The target was aminoacyl carrier protein 1, a small bacterial protein. The site on it combined helical residues with a neighbouring loop, offering a mix of hydrophobic side chains, charged groups and exposed backbone.

Target sequence: MTPETRITAVVVRQLKERSITRAIGPGDDLREAGLSSMDMLNLVLAIEAEFDLTIPESGITPANFRCIAAISDLVGALLERT

Starting antibody Fv: VH: QVQLQESGPGLVKPSETLSLTCTVSGGSISSKGYLWGWIRQPPGKGLEWIGSIYATGNYDYNPSLKSRVTISVDTSKNQFSLKMNSMTAADTAVYYCARIERVVSVSTGEVRSLSVDYWGQGTLVTVSS VL: QSALTQPPSVSGAPGQRVAISCTGSSAYIGPDSYVHWYQQLPRTAPKLLIYGNSNRPSGVPDRFSGSQSGTSASLVITGLQPEDEADYFCQSTDSSTDDVVFGTGTKVTVL

Computed backbone of the complex, before any changes:
């Protein structure tokens, strides 16, 4: 599975846990889709667990975690360095 | 903001090859979750998808056009292109380049459709002797 | 023959409600597929108006709404404005081939 597909699965699971069933595109803002500030923190942790990564504090930004595409770009860059 | 701009000749002779390029700005052609596509519209008519390509080179073409179509990507120039062989008067249309997004169902976690979230301004291609 | 059929035209007075249907087979419209809508103002490129049946991109007014039921989808415009006079296209994806398919288009006229 590609990193993007794995990230999508993590995000979708969190949306399902909040009973959010709308369609989601790679550029959709996850806060606007219904994830809370706490959900976003849990998303960071879930992404780290999925990829066995520690995301640098400088990489934990609103821009990097705004949407699936942004998370995928961040994770792709981190995986290239490990 | 992602922007798409078509470039290429506006006039093509019958039986010759159309060659168009789309320049992507305000974003990377390699950004994940997107495909890059070509769609055409004959004057006063509807929209027809020609084909799409991933930055990795994987592609899908409209079956009715497949034998004449080649779409390619040049990530170093942030561009993708269309070549269409054996042009006829029926191919006269406005040609749009497009960014296409994969839309996921939260209920199933699977990609269920493709949508076009950004369009180029379009370029008229006339096929005439 | 297009796989997605729309009425050729609809009309309404300013402030009124218009609805545009999009019908097709279950390969294109159904519980496992999504319909998207595009607005094409005169002499301009299409613009994404609704995706995933009912989602509005940022900047699209809430007077535009979409829905899907059975093998039919609908775009509704409430509070019709003169600037809404345009062509509207539905679009879906063949679930077996990933082919992109557009509807026949509907001209909205504001009276």
């Amino acid at each position: 599975m590609t990193p993007e597909t794995r990230i999508t699965a993590v995000v979708v699971r969190q949306l399902k846990e909040r009973s959010i069933t709308r369609a989601i595109g790679p550029g959709d803002d996850l806060r606007e889709a219904g994830l809370s500030s706490m959900d976003m923190l849990n998303l960071v942790l879930a992404i780290e667990a999925e990829f066995d990564l520690t995301i640098p504090e400088s990489g934990i930004t609103p821009a990097n975690f705004r949407c699936i595409a942004a998370i995928s770009d961040l994770v792709g860059a981190l995986l290239e360095r490990t | 903001q992602v922007q798409l701009q078509e470039s290429g000749p506006g006039l093509v002779k019958p039986s010759e090859t159309l060659s168009l390029t789309c320049t992507v700005s305000g974003g990377s052609i390699s950004s994940k979750g997107y495909l890059w596509g070509w769609i055409r519209q004959p004057p006063g008519k509807g929209l027809e998808w020609i084909g799409s390509i991933y930055a990795t080179g994987n592609y899908d073409y409209n079956p009715s056009l497949k034998s004449r179509v080649t779409i390619s990507v040049d990530t170093s120039k942030n561009q993708f292109s269309l070549k269409m062989n054996s042009m006829t008067a029926a191919d006269t249309a406005v040609y749009y380049c497009a960014r296409i997004e994969r839309v996921v169902s939260v209920s199933t976690g699977e990609v269920r459709s493709l949508s076009v979230d950004y369009w180029g301004q379009g370029t008229l291609v006339t096929v005439s002797s | 023959q297009s796989a997605l059929t729309q009425p050729p035209s609809v009309s309404g007075a300013p402030g009124q409600r218009v609805a545009i249907s999009c019908t097709g087979s279950s390969a294109y419209i159904g519980p496992d597929s999504y319909v998207h809508w595009y607005q094409q103002l005169p002499r301009t490129a299409p613009k994404l108006l609704i995706y995933g049946n009912s989602n509005r991109p940022s900047g699209v007014p809430d007077r535009f709404s979409g829905s899907q039921s059975g093998t039919s989808a609908s775009l509704v415009i409430t509070g019709l404005q003169p600037e809404d006079e345009a062509d509207y296209f539905c679009q879906s994806t063949d679930s077996s081939t990933d082919d992109v398919v557009f509807g026949t288009g509907t001209k909205v006229t504001v009276l």

Binder residues are tagged HC (heavy chain) or LC (light chain) and numbered sequentially along each chain; untagged residues belong to the target. The structures and the direction of each binding change were computed, and none was checked by experiment. Each candidate was built on, and compared with, the best design so far, called the parent sequence.

The first candidate combined HC Ser107 to Gln with LC Tyr51 to His. The serine's backbone had hydrogen-bonded to Lys16, while the tyrosine, a framework residue, had hydrogen-bonded to Arg22 and Asp28 and rested against the latter. The pair left a much weaker predicted binder. No reliable pose emerged, and either replacement could have been responsible.

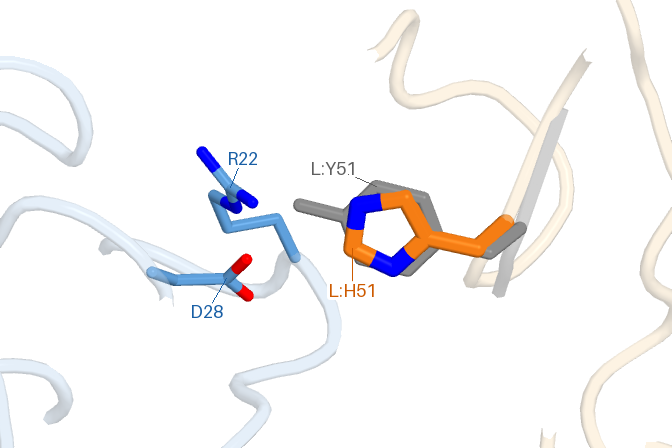
LC Tyr51 to His beside Arg22 and Asp28, with the old side chain gray, the new one orange and target residues blue. Only one of the repeated predictions is pictured each time, with dashes for its possible hydrogen bonds; only those that persist from model to model count as bonds in the text.

Next, HC Gly109 to Asp, at a position grazing Val12, accompanied LC Tyr51 to Phe, at the partner of Arg22 and Asp28. In their presence, modelled binding appeared greatly diminished. The complex was too uncertain to read, though a charge near hydrophobic Val12 and a missing hydroxyl were both plausible liabilities.

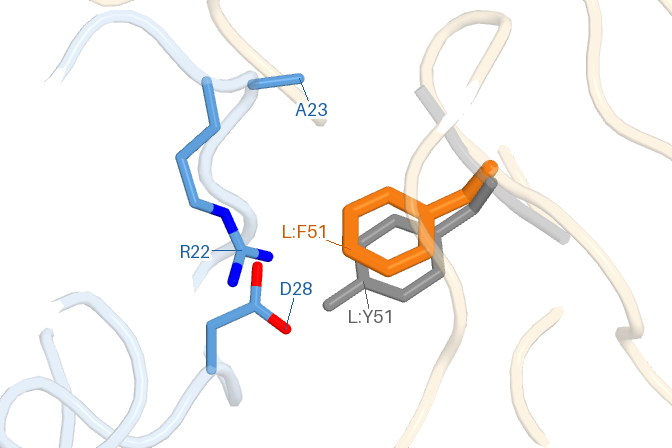
LC Tyr51 to Phe with Arg22, Ala23 and Asp28.

HC Arg102 to Leu replaced a CDR-H3 residue that formed a salt bridge with Glu4. Introducing it sharply lowered predicted affinity, leaving no trustworthy pose. Leucine cannot pair with a carboxylate, and this position may have preferred a long, positively charged side chain.

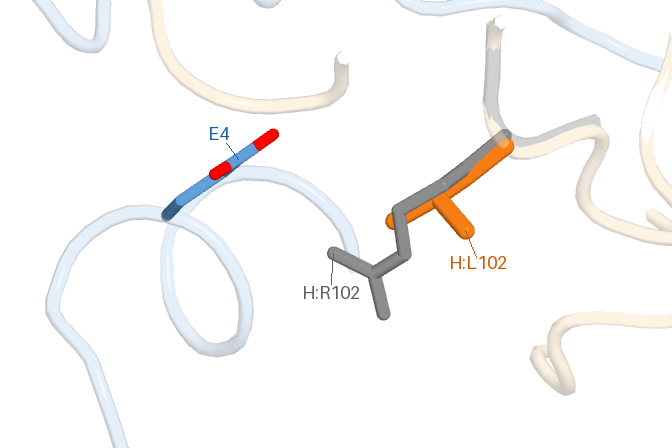
HC Arg102 to Leu with Glu4.

HC Val106 to Leu changed a CDR-H3 side chain nestled among Leu15, Lys16, Thr21 and Ile24. This candidate was predicted to be far looser than the parent sequence and could not be placed with confidence. Both residues are hydrophobic, so the pocket probably favored valine's compact, branched shape.

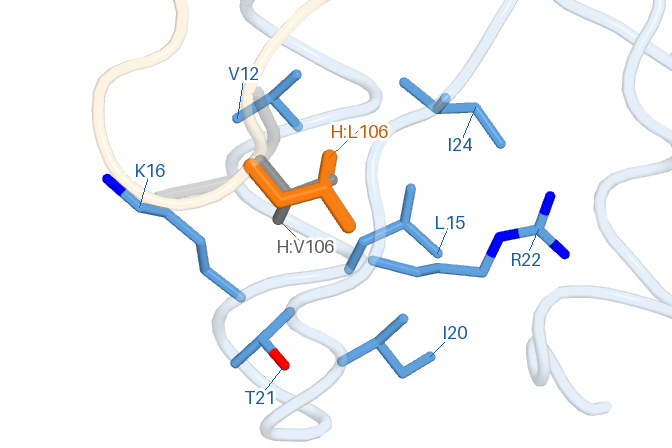
HC Val106 to Leu among Leu15, Lys16, Thr21 and Ile24.

HC Val104 to Phe was then tried with HC Ser107 to Gln and LC Tyr51 to His. The valine had packed against Thr8 and Ile24 and shared a backbone hydrogen bond with Ile24; the other two had engaged Lys16, Arg22 and Asp28. The result was a far weaker binder in the model, with no dependable pose. Since the latter pair had already fared badly, this said little about the phenylalanine.

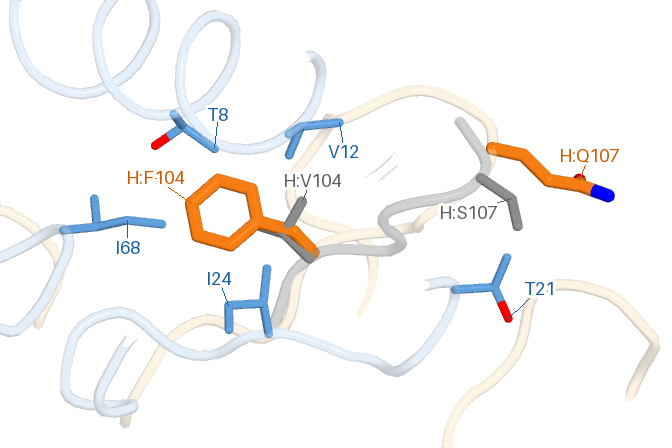
HC Val104 to Phe and HC Ser107 to Gln, laid onto the parent sequence's pose near Thr8, Val12, Thr21 and Ile24.

LC Tyr51 to Phe, on its own, kept the ring that lay against Asp28 but removed the hydroxyl. With it, predicted binding appeared much reduced, and the pose was again uncertain. The tyrosine's hydrogen bonds to Arg22 and Asp28 therefore seemed to be an important anchor.

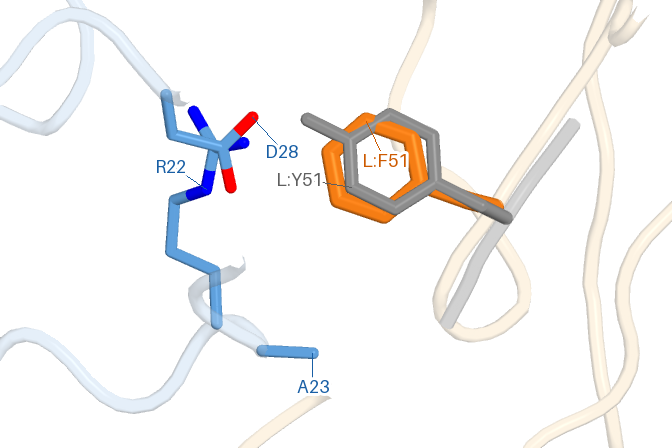
LC Tyr51 to Phe next to Arg22, Ala23 and Asp28.

HC Gly33 to Phe added a ring in CDR-H1, where the glycine had offered only a backbone hydrogen bond to Glu4. It raised the computed affinity and entered the parent sequence. The phenylalanine lay against Glu4, Pro26, Ile68, Ala69 and Ser72. Covering this partly hydrophobic patch apparently outweighed losing the HC Arg102 salt bridge and HC Lys32's contact with Ser72.

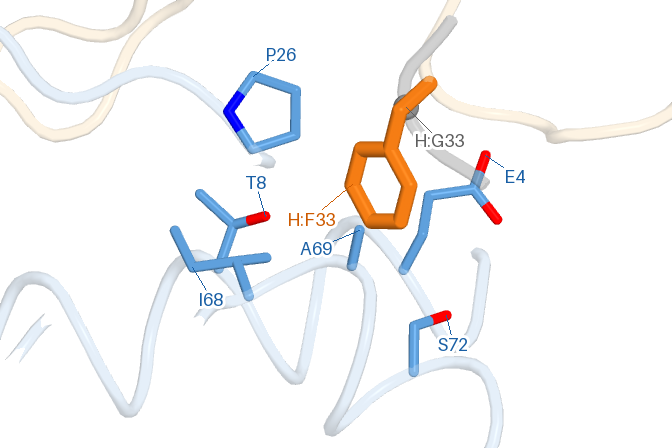
HC Gly33 to Phe with Glu4, Pro26, Ile68, Ala69 and Ser72.

The next candidate carried LC Tyr34 to His, LC Tyr51 to Arg and LC Gly52 to Asn. LC Tyr34 had leaned on Ala23, LC Gly52 had brushed it, and LC Tyr51 had held Arg22 and Asp28. The prediction was looser binding than the parent sequence. The histidine kept its contact, the arginine formed a salt bridge with Asp28, and the asparagine made only glancing contacts. HC Val103 gained packing on Ala23, but HC Val104 lost it on Ile24. One salt bridge may have been a poor substitute for tyrosine's two partners, although no replacement was isolated.

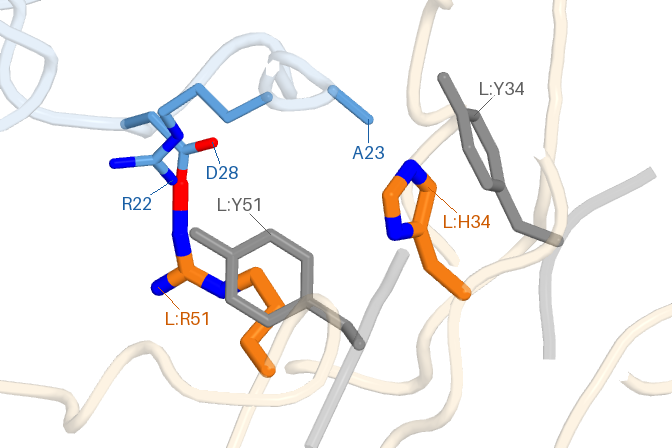
LC Tyr51 to Arg and LC Tyr34 to His near Arg22, Ala23 and Asp28.

HC Val103 to Trp enlarged a CDR-H3 residue that only skimmed Ala23 and Ile24. It made the predicted binder much weaker, with no convincing pose. Light contact evidently did not guarantee room for so large a ring.

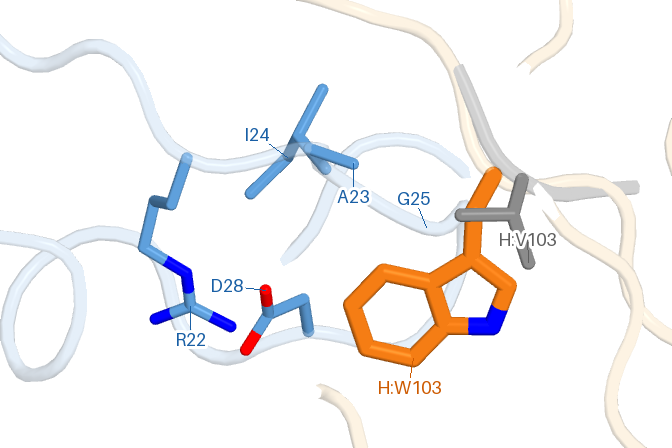
HC Val103 to Trp beside the loop from Arg22 to Asp28.

HC Ser31 to Gly altered a CDR-H1 position with no lasting target contact. In its presence, computed binding appeared essentially unaffected, and it was not kept. The glycine made no steady contact either, while HC Val103 gained packing on Ala23 and HC Tyr34 lost it on Pro26.

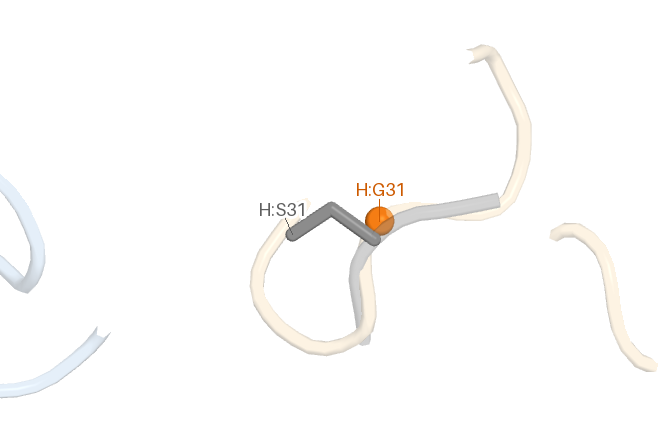
HC Ser31 to Gly, with no target residue near enough to draw.

HC Arg102 to Lys changed a residue that by now only grazed Ile24, Gly25 and Pro26. Introducing it increased predicted affinity, and it was carried forward. The lysine kept the positive charge and the same faint contacts, so the contacts did not explain the gain.

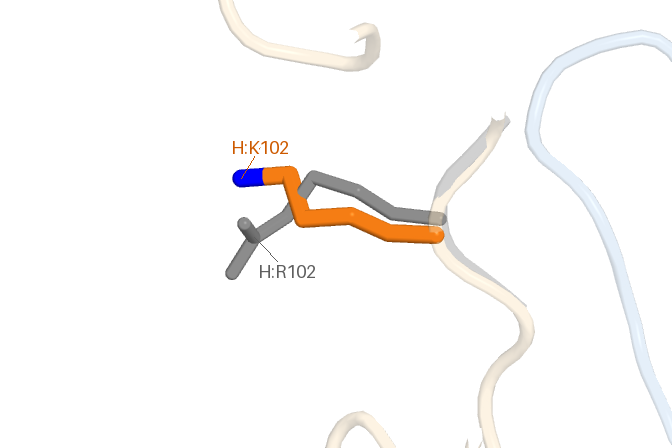
HC Arg102 to Lys, with no target residue in drawing range.

HC Lys32 to Ser came with LC Asn55 to Val. The lysine had rested on Glu4; the asparagine, in CDR-L2, had lain against Arg22 and hydrogen-bonded to the Ala23 backbone. Predicted to be tighter than the parent sequence, this candidate replaced it. The serine hardly reached Glu4, and the valine kept only the Arg22 contact. Valine may have suited arginine's hydrocarbon stem, but neither replacement could be credited alone.

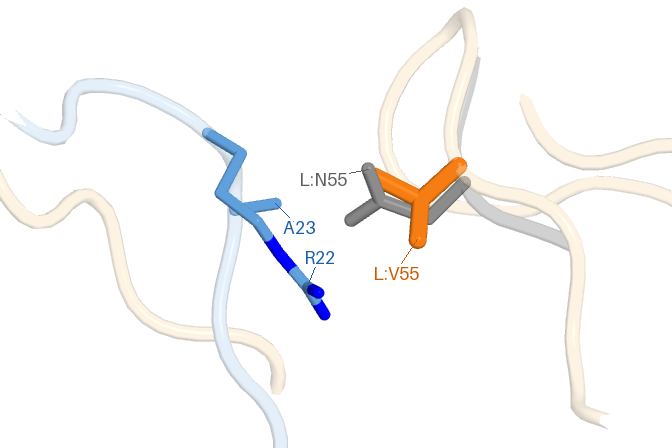
LC Asn55 to Val with Arg22 and Ala23.

HC Phe33 to Leu, HC Tyr34 to Ile and HC Val106 to Ser followed together. The old residues had respectively covered the patch around Ile68, touched Pro26 and filled the Leu15 pocket. The trio left a far weaker predicted binder. The leucine reached only Glu4 and Pro26, and the isoleucine scarcely met Pro26. The serine still touched Leu15 and gained hydrogen bonds to the Ile20 and Arg22 backbone, but these apparently could not offset so much lost packing.

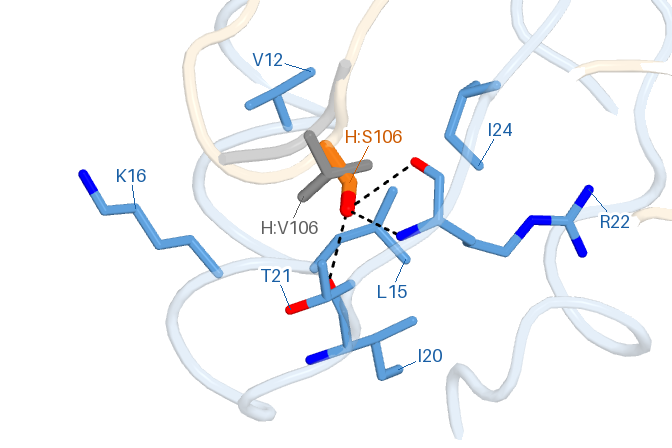
HC Val106 to Ser with Leu15, Ile20, Arg22 and Ile24.

HC Ser31 to Gly returned on the updated parent sequence, where the serine still had no steady contact. With it, modelled binding appeared enhanced, and this time it stayed. The glycine merely brushed Glu4. Its flexibility perhaps helped now that the neighbouring position held HC Ser32, but contacts alone did not account for the difference.

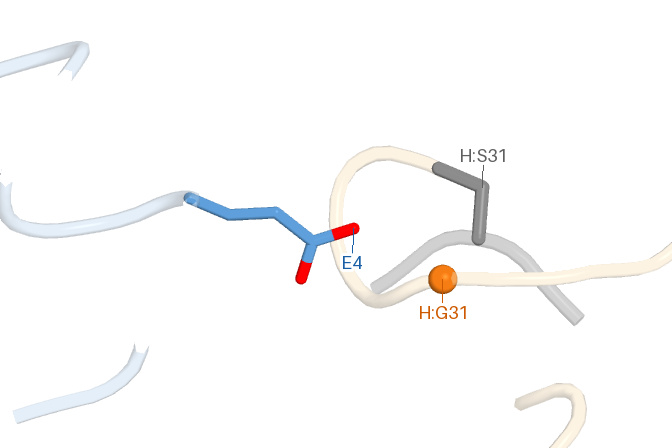
HC Ser31 to Gly near Glu4.

HC Val103 to Leu was paired with LC Tyr34 to Glu. The valine had skimmed Ala23 and Ile24, and the tyrosine had packed against Ala23. Introducing both lowered predicted affinity. The leucine added only a faint touch on Gly25, the glutamate nearly lost Ala23, and HC Val104 stopped packing on Ile24. Either crowding in CDR-H3 or swapping a ring for a charge could have contributed.

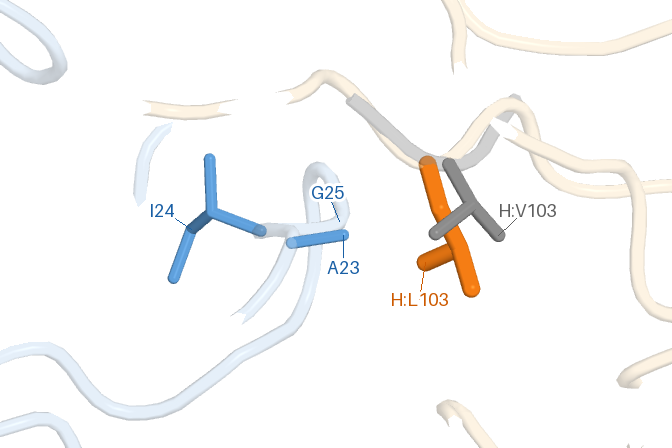
HC Val103 to Leu with Ala23, Ile24 and Gly25.

HC Val103 to Trp was also revisited, again replacing slight contacts with Ala23 and Ile24. It was predicted to bind far more loosely than the parent sequence. The ring packed against Ala23, Ile24, Gly25 and Asp28, and HC Glu101 and LC Tyr34 gained hydrogen bonds to the target backbone. However, HC Val104 lost its packing on Thr8 and Ile24, and LC Tyr51 its bond to Arg22. The new contacts seemed to displace more valuable ones.

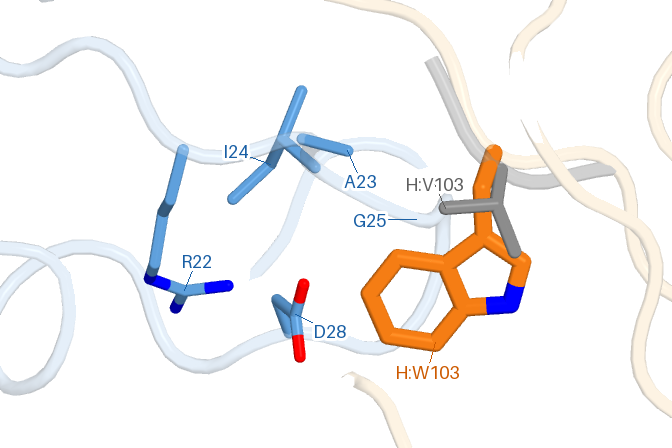
HC Val103 to Trp with Ala23, Ile24, Gly25 and Asp28.

Another candidate combined HC Tyr59 to Pro, HC Glu101 to Met and HC Val104 to Ile. The tyrosine, in CDR-H2, had no steady contact, the glutamate lay on Pro26, and the valine held Thr8 and Ile24. The combination left a stronger predicted binder and became the parent sequence. Contact partners were unchanged, and the backbone bond to Ile24 survived. Methionine plausibly suited nonpolar Pro26 better than a charge did, and isoleucine may have packed more fully, but their shares were unresolved.

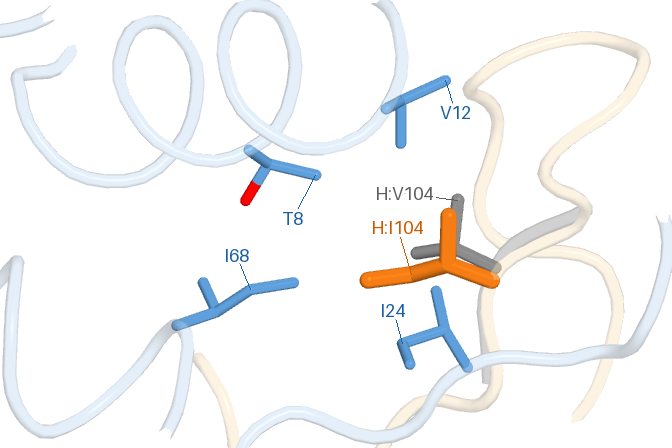
HC Val104 to Ile with Thr8, Val12, Ile24 and Ile68.

HC Ser32 to Asn, HC Met101 to Phe and HC Ile104 to Trp were tested together. The serine by then hydrogen-bonded to Glu4 through both backbone and side chain, the methionine touched Pro26, and the isoleucine held Thr8 and Ile24. In their presence, predicted binding appeared about the same, and the parent sequence stood. The asparagine kept only the backbone bond, while both rings retained the earlier contacts and reached Gly25, the tryptophan also meeting Pro26. Extra packing may have balanced the lost bond.

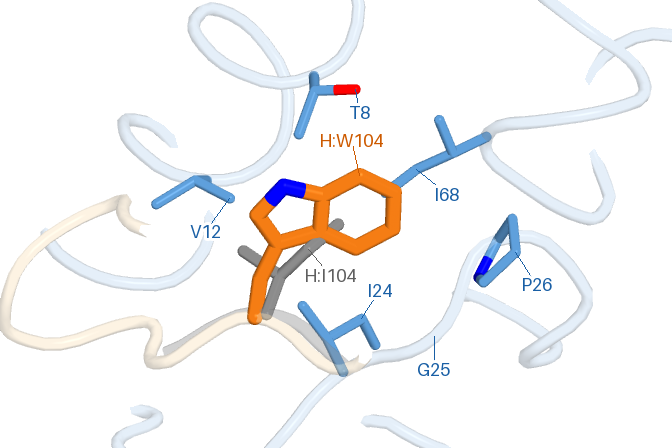
HC Ile104 to Trp with Thr8, Ile24, Gly25 and Pro26.

The best design overall carried HC Ser31 to Gly, HC Lys32 to Ser, HC Gly33 to Phe, HC Tyr59 to Pro, HC Glu101 to Met, HC Arg102 to Lys, HC Val104 to Ile and LC Asn55 to Val. It was predicted to bind far better than the starting antibody, with a confidently modelled interface.

Final sequence: VH: QVQLQESGPGLVKPSETLSLTCTVSGGSISGSFYLWGWIRQPPGKGLEWIGSIYATGNPDYNPSLKSRVTISVDTSKNQFSLKMNSMTAADTAVYYCARIMKVISVSTGEVRSLSVDYWGQGTLVTVSS VL: QSALTQPPSVSGAPGQRVAISCTGSSAYIGPDSYVHWYQQLPRTAPKLLIYGNSVRPSGVPDRFSGSQSGTSASLVITGLQPEDEADYFCQSTDSSTDDVVFGTGTKVTVL

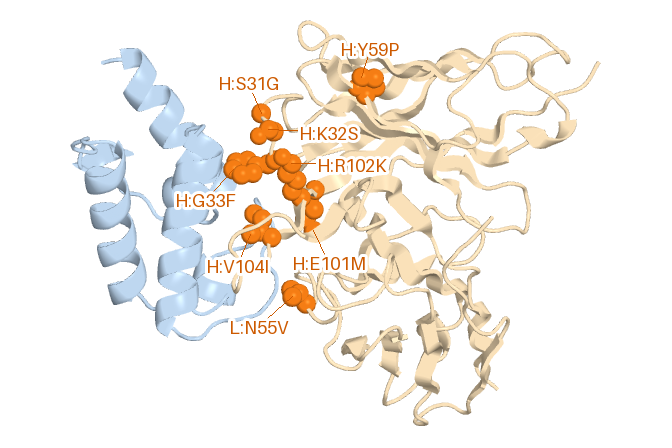
The final complex, with the target pale blue, the binder pale orange and side chains that differ from the start as orange spheres.

For this target, the predictions favored well-fitted hydrophobic packing secured by a few hydrogen bonds. The main positions were HC Phe33, an aromatic ring spanning Pro26 and the Ile68 patch; HC Ile104, a hydrophobic residue on Thr8 and Ile24 with its backbone bonded to Ile24; HC Val106, a compact side chain in the Leu15 pocket; and LC Tyr51, whose hydroxyl served Arg22 and Asp28. Around them, HC Ser32 and HC Ser107 hydrogen-bonded to Glu4 and Lys16, HC Tyr34 and HC Met101 covered Pro26, and LC Tyr34 and LC Val55 rested on Ala23 and Arg22.

The predictions also favored lysine at HC 102 and a small side chain at HC 103, whereas HC 104 appeared to have room for more bulk. They argued against removing the LC Tyr51 hydroxyl, enlarging HC Val106, or adding contacts that pulled HC 104 away from Ile24.